# Substitutions in a nanobody against DNA polymerase III subunit beta

An aspartate on a target strand, contacted by a cluster of nanobody side chains, marks this site on DNA polymerase III subunit beta from the Patescibacteria group. Other acidic residues and a hydrophobic surface lie nearby.

Target sequence: MTKINQTIKNLKKYNPEKIILFGSYAWGKPTEDSDIDILIIKKTKKNPYKRIPEARKYLHGINHAFDILVMNPEEVKKRLILGDSFIEEIIKKGRILYGSAK

Starting nanobody: QVQLVESGGGLVQAGGSLRLSCAASRRGIRLRSMAWFRQAPGKEREFVAKINSSGDSTTYGDSVKGRFTISRDKGKNTVYLQMDSLKPEDTAVYYCAASRRPIPGTYMFSFSYWGQGTQVTVSS

The two are predicted to dock like this:
Amino acid sequence: MTKINQTIKNLKKYNPEKIILFGSYAWGKPTEDSDIDILIIKKTKKNPYKRIPEARKYLHGINHAFDILVMNPEEVKKRLILGDSFIEEIIKKGRILYGSAK
Amino acid sequence: QVQLVESGGGLVQAGGSLRLSCAASRRGIRLRSMAWFRQAPGKEREFVAKINSSGDSTTYGDSVKGRFTISRDKGKNTVYLQMDSLKPEDTAVYYCAASRRPIPGTYMFSFSYWGQGTQVTVSS
Repeated sequence: MTKINQTIKNLKKYNPEKIILFGSYAWGKPTEDSDIDILIIKKTKKNPYKRIPEARKYLHGINHAFDILVMNPEEVKKRLILGDSFIEEIIKKGRILYGSAK
Repeated sequence: QVQLVESGGGLVQAGGSLRLSCAASRRGIRLRSMAWFRQAPGKEREFVAKINSSGDSTTYGDSVKGRFTISRDKGKNTVYLQMDSLKPEDTAVYYCAASRRPIPGTYMFSFSYWGQGTQVTVSS
């Protein structure tokens, strides 16, 4: 839990709209080898492959493995309209760490 | 953290072949989807090929279908791209991508892990 609190503190500096925890740390039984799975929702026009290195800079110094996705709000809305079960699961079952619950 | 490292790029004559490899740095991670993307000068990065964890489901971009073959070693985090009948239009930096999850589509935002890329140059 201390690592998740530090993660929130650091990622807020990236100025996201929302940070959502998913996977075993949100709804499962994580082990010491489990990645911390995070969806960052951020208003950005950058190509997806540039977003992850940018966000990951804020996680330097936290001794844990992270699985990070960065989507803009329009991408999330589009995937939900298309019935993307993975994105639906994150939105429905994920734990909102930061940002409004809308 | 996971690093994907590509290798096997280089200069080749049109009509020739190259085989790219990509390996994950972290043992014990299960990469259920692995893919190749490419970026030609002045163009956006585009999807090339994707393979699931068992290797029995593959997807190809229209421009490479029939010429490129994606494969992987079962139980390992190493993916390959066999590129045959190469054309000057295949000249690009080729990027490995991966996810711990099955990915039904070909969108870049679905892949959490990316390599630094390897240059492929096809001369006429």

All structures and binding changes are computed, and none is measured. Numbering is sequential along each chain, not an antibody scheme. Substitutions are always in the nanobody, and each trial is compared with the working design, the best so far.

## Trial 1: R26Q + R101K

Arg26 in CDR1 forms a salt bridge with target Asp35. Arg101 in CDR3 pairs with target Asp37 and Asp67 and lies against Phe22 and Phe86. The modelled interface is about as good after substitution, and the working design stays. Gln26 makes no lasting contact, and Lys101 keeps only the salt bridges. The pose shifts, bringing nanobody Ile103 and Pro104 against target Phe86, which may compensate.

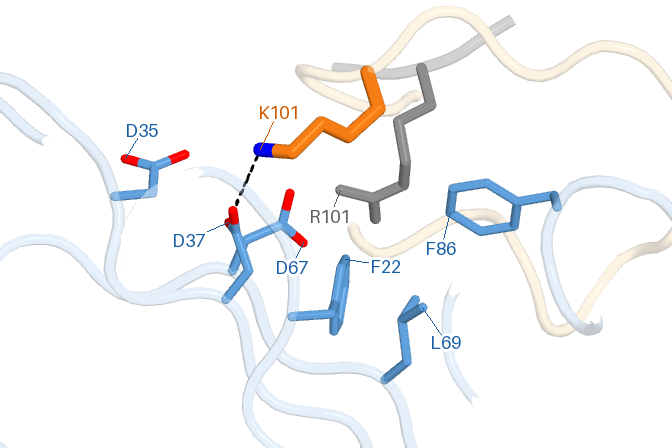
R101K (old side chain gray, new orange) with target residues in blue, including Phe22, Asp37, Asp67 and Phe86. These views use one predicted model apiece and draw its polar contacts as dashes; a bond that most other predictions lack is treated as absent in the text.

## Trial 2: R101V + S110T

Arg101 spans the target's aspartates and phenylalanines, while Ser110 in CDR3 grazes target Leu69. The pair is computed to be strongly unfavorable, with no reliable pose. Valine is short and nonpolar, so losing the link to target Asp37 is a plausible cause.

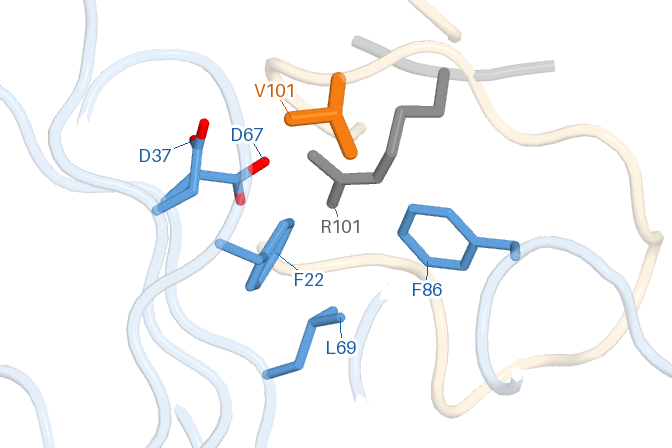
R101V with target Phe22, Asp37, Asp67 and Phe86.

## Trial 3: M108F + Y113G

In CDR3, Met108 rests on target Pro48 and Tyr49, and Tyr113 hydrogen-bonds to target Asp35 and Asp67. The variant greatly underperforms in silico and cannot be placed with confidence. Glycine removes a polar aromatic contact and phenylalanine is less adaptable than methionine, so either could be responsible.

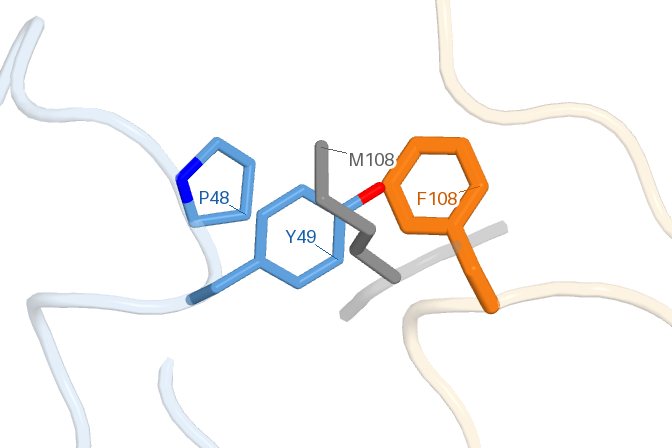
M108F with target Pro48 and Tyr49.

## Trial 4: Y107S + F109V

Both CDR3 rings lie against target Arg79, and Phe109 also covers Pro48, Met71 and Glu75. The modelled interface improves, and the variant becomes the working design. Ser107 only brushes target Arg79, while Val109 retains the other contacts of Phe109. Smaller side chains may seat the loop more easily, although the contacts alone do not explain the gain.

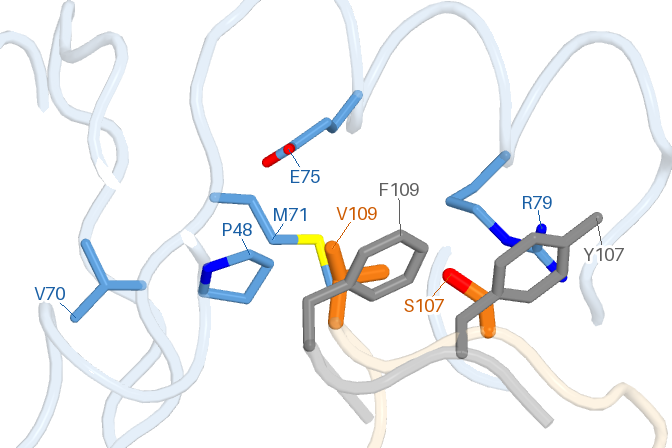
Y107S + F109V with target Pro48, Met71, Glu75 and Arg79.

## Trial 5: R100S + S110L

Arg100 in CDR3 forms salt bridges with target Asp37 and Asp67, and Ser110 skims target Leu69 and Asp84. These substitutions are expected to hurt. Ser100 offers just a hydrogen bond to target Asp67, and nanobody Tyr113 loses its own. Leu110 reaches target Ile87, apparently too little to offset the lost charge pairing.

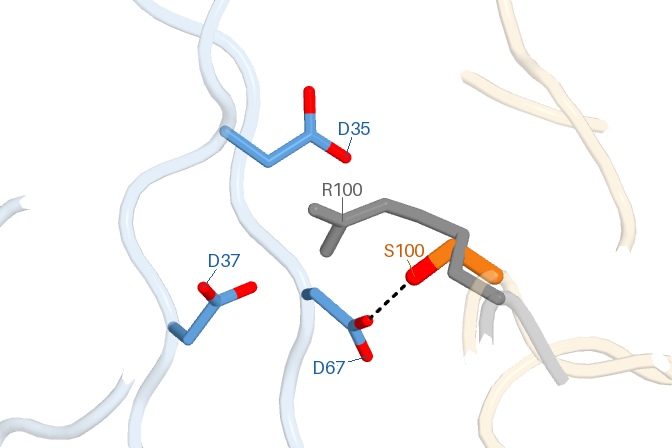
R100S with target Asp35, Asp37 and Asp67.

## Trial 6: R26V + R101K

Arg26 pairs with target Asp35, and Arg101 with Asp37 and Asp67. The modelled interface deteriorates. Val26 has no persistent partner, Lys101 holds only target Asp37, and nanobody Arg100 loses its salt bridges. Because Lys101 is tolerated in trial 1, the cost may reflect Val26 or the altered CDR3 background.

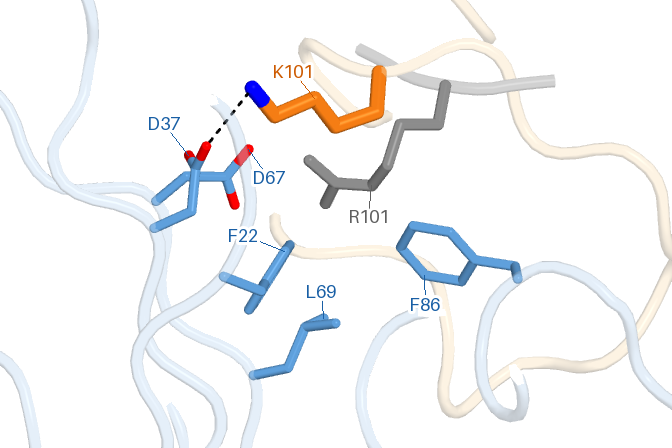
R101K with target Phe22, Asp37, Asp67 and Phe86.

## Trial 7: R101L + S107Y

Arg101 engages both the acidic and aromatic target residues, while Ser107 makes glancing contact with target Arg79. The combination is expected to hurt severely, and its pose is uncertain. Tyr107 is accommodated in the starting design, so suspicion falls on leucine, which cannot hydrogen-bond to target Asp37.

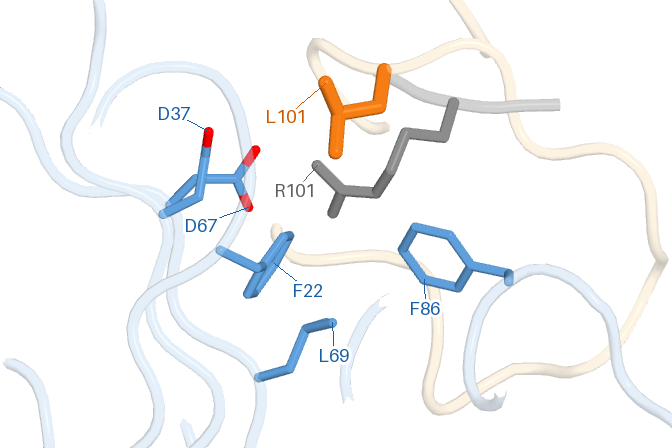
R101L with target Phe22, Asp37, Asp67 and Phe86.

## Trial 8: S33T + P104K

Neither Ser33 in CDR1 nor Pro104 in CDR3 contacts the target consistently. The variant outperforms the working design in silico and replaces it. Thr33 remains off the interface, but Lys104 hydrogen-bonds through its backbone to target Arg79 and also bonds to the backbone of target Leu82. Replacing proline may free the loop to make these contacts.

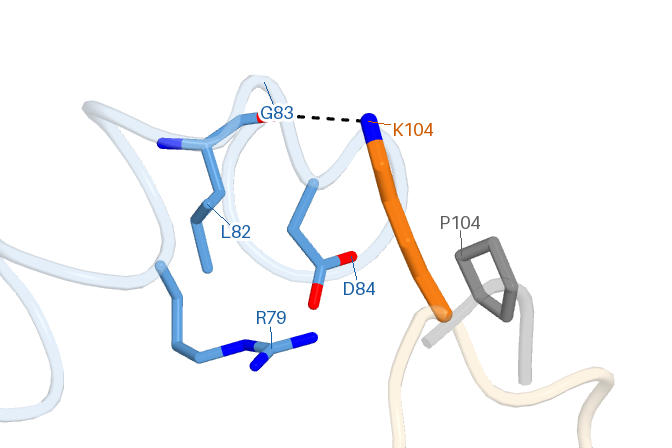
P104K with target Arg79, Leu82, Gly83 and Asp84.

## Trial 9: R101V + K104T

Arg101 retains its salt bridges and aromatic packing, and Lys104 bonds to target Arg79 and Leu82. The modelled interface deteriorates sharply, leaving no dependable pose. This echoes the earlier result with a nonpolar residue at 101, though Thr104 may contribute.

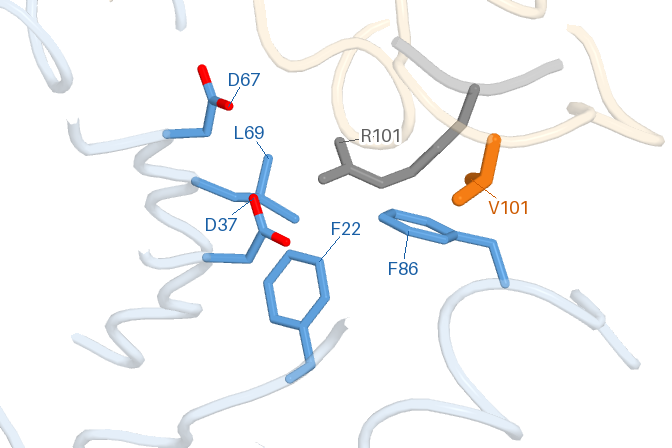
R101V with target Phe22, Asp37, Asp67 and Phe86.

## Trial 10: M108Y + S110L

Met108 sits on target Pro48 and Tyr49, and Ser110 lightly touches target Leu69 and Arg79. The pair is computed to be roughly neutral and is not retained. Tyr108 trades target Tyr49 for a hydrogen bond to Glu75, Leu110 meets target Phe86 and Ile87, and the framework gains contacts with target Asn47. Loss of the nanobody's Lys104 hydrogen bonds may cancel these gains.

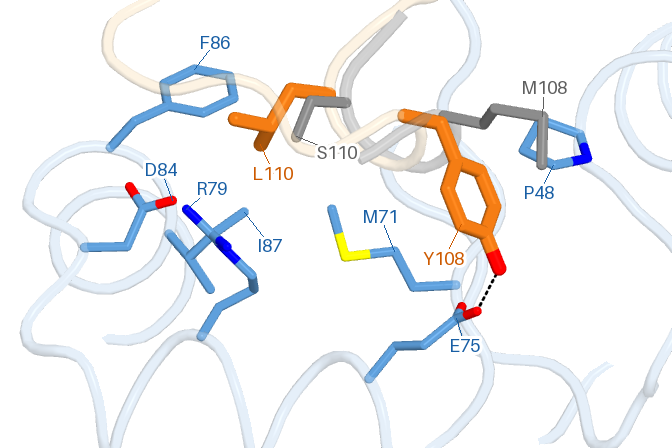
M108Y + S110L with target Pro48, Glu75, Phe86 and Ile87.

## Trial 11: R101Y + G105S

Arg101 contacts target Phe22, Asp37, Asp67 and Phe86, whereas Gly105 in CDR3 has no regular partner. The change is computed to be favorable and enters the working design. Tyr101 lies against both phenylalanines and hydrogen-bonds to target Asp37, suggesting that a polar tip can stand in for charge. Ser105 bonds to target Arg79 and nanobody Ile103 meets Phe86, while Lys104 loses its bonds. Either substitution could account for the gain.

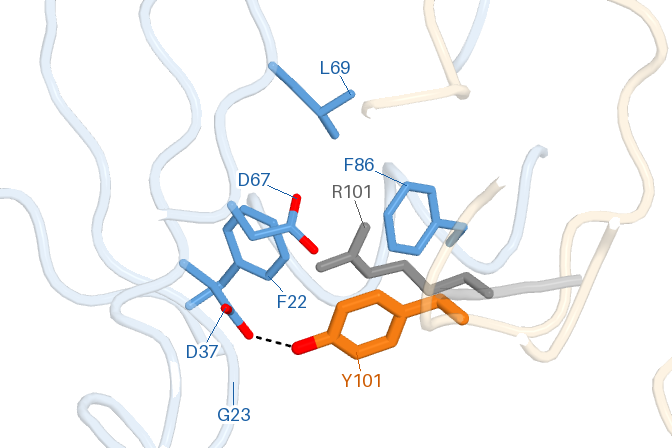
R101Y with target Phe22, Asp37, Asp67 and Phe86.

## Trial 12: K104T + S112K

Lys104 now lacks a stable contact, while Ser112 in CDR3 hydrogen-bonds to target Asp67 and the backbone of Ile68. In silico, the variant underperforms by a wide margin, with no trustworthy placement. Despite its complementary charge, lysine may be too long to fit against the target strand.

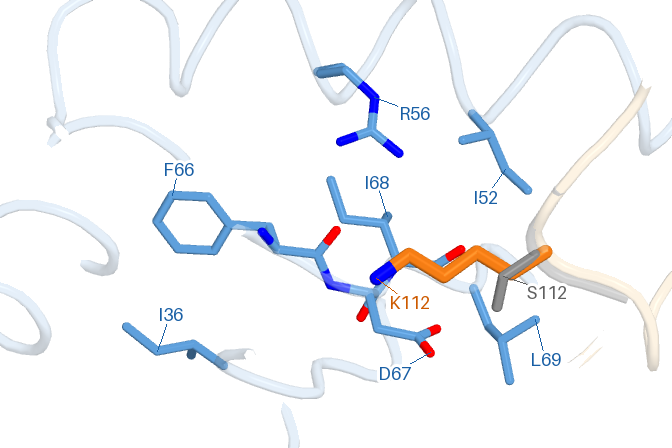
S112K, overlaid on the earlier design's pose, with target Arg56, Asp67, Ile68 and Leu69.

## Trial 13: M108W + S110V

Met108 covers target Pro48 and Tyr49, and Ser110 grazes target Leu69, Asp84 and Phe86. The pair is computed to be highly unfavorable. In a different pose, Trp108 only skims target Pro48 and Glu75, while Val110 meets target Asp84 and bonds through its backbone to Arg79. Tyrosine is tolerated at 108 in trial 10, so the larger indole may exceed the available space.

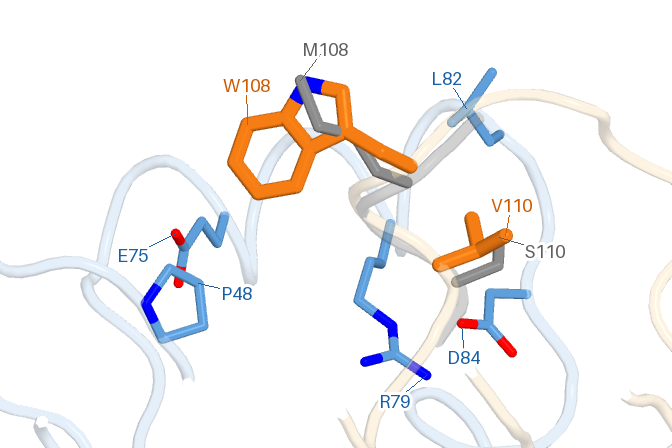
M108W + S110V, with the old binder overlaid on the new pose, beside target Pro48, Glu75, Arg79 and Asp84.

## Trial 14: F111I + S112I

Phe111 in CDR3 brushes target Ile52 and Leu69, and Ser112 bonds to target Asp67 and Ile68. The variant underperforms in silico. Ile111 remains peripheral, while Ile112 exchanges hydrogen bonds for packing against target Asp67 and Leu69. The missing hydroxyl probably outweighs new contacts from nanobody Arg100 and Val109.

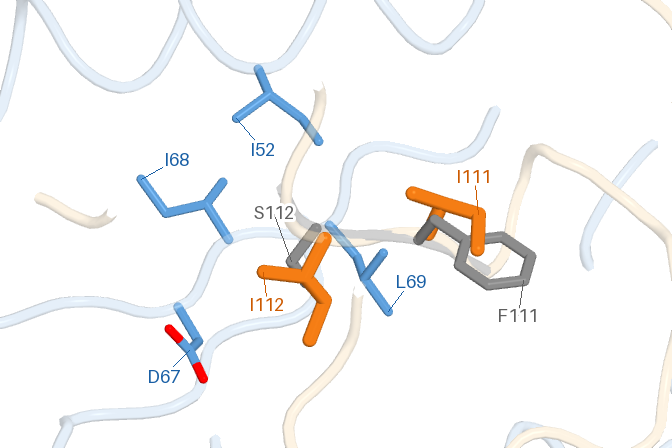
F111I + S112I with target Ile52, Asp67, Ile68 and Leu69.

## Trial 15: S110E + Y113H

Ser110 lies near target Leu69, Asp84 and Phe86, and Tyr113 both rests on and hydrogen-bonds to target Asp67. The modelled interface deteriorates greatly, and no convincing pose emerges. Glutamate may be repelled by target Asp84, and histidine may fall short of Asp67.

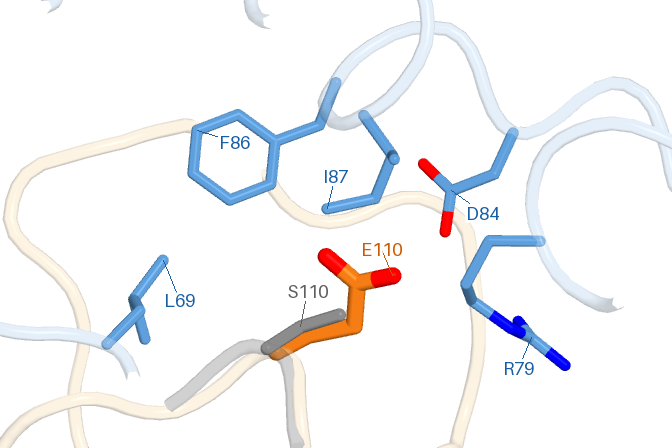
S110E, overlaid on the earlier design's pose, with target Leu69, Arg79, Asp84 and Phe86.

## Trial 16: I103V + S112D

Ile103 in CDR3 leans on target Phe86, and Ser112 bonds to target Asp67 and Ile68. The substitutions are expected to hurt badly, and the binding position is unresolved. Asp112 would confront target Asp67 with like charge, and the shorter Val103 may lose packing.

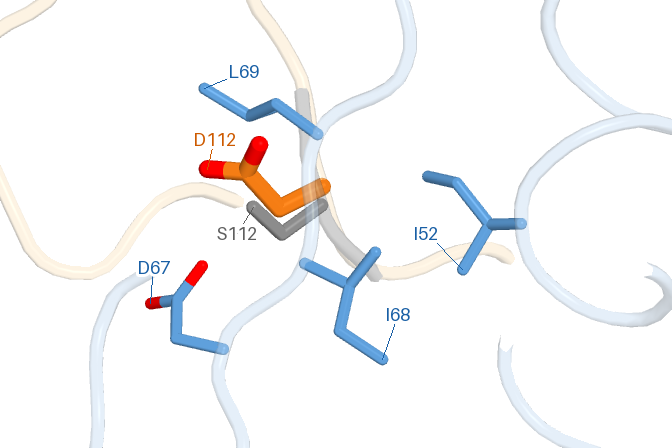
S112D, overlaid on the earlier design's pose, with target Ile52, Asp67, Ile68 and Leu69.

## Final design

The best design comes from trial 11 and carries S33T + R101Y + P104K + G105S + Y107S + F109V. It far outperforms the starting nanobody in silico, and its interface is predicted with confidence.

Final nanobody: QVQLVESGGGLVQAGGSLRLSCAASRRGIRLRTMAWFRQAPGKEREFVAKINSSGDSTTYGDSVKGRFTISRDKGKNTVYLQMDSLKPEDTAVYYCAASRYPIKSTSMVSFSYWGQGTQVTVSS

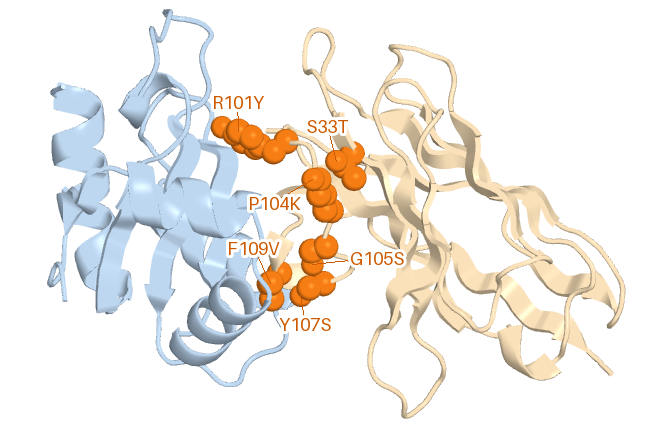
The final complex, with the target pale blue, the nanobody pale orange and side chains differing from the start as orange spheres.

## What the target wants from a binder

At target Asp35, Asp37 and Asp67, the predictions favor positive charges and hydroxyls, supplied by nanobody Arg26, Arg100, Ser112 and Tyr113. Position 101 appears to need a long side chain with a polar tip, with tyrosine suiting Phe22, Phe86 and Asp37 together. Along the target's helices, they favor flexible Met108 on Pro48 and Tyr49, compact Val109 on Pro48, Met71 and Glu75, and small polar residues at 105 and 107 near Arg79. Nanobody Ile103 adds packing on target Phe86, and framework Gln1, Arg45 and Trp114 complete the interface at target Arg56 and Tyr49.

The predictions disfavor valine or leucine at nanobody position 101, loss of Arg100 or Tyr113, bulky or charged residues at 112, tryptophan at 108 and glutamate at 110. Since every trial pairs substitutions, these individual preferences remain inferences.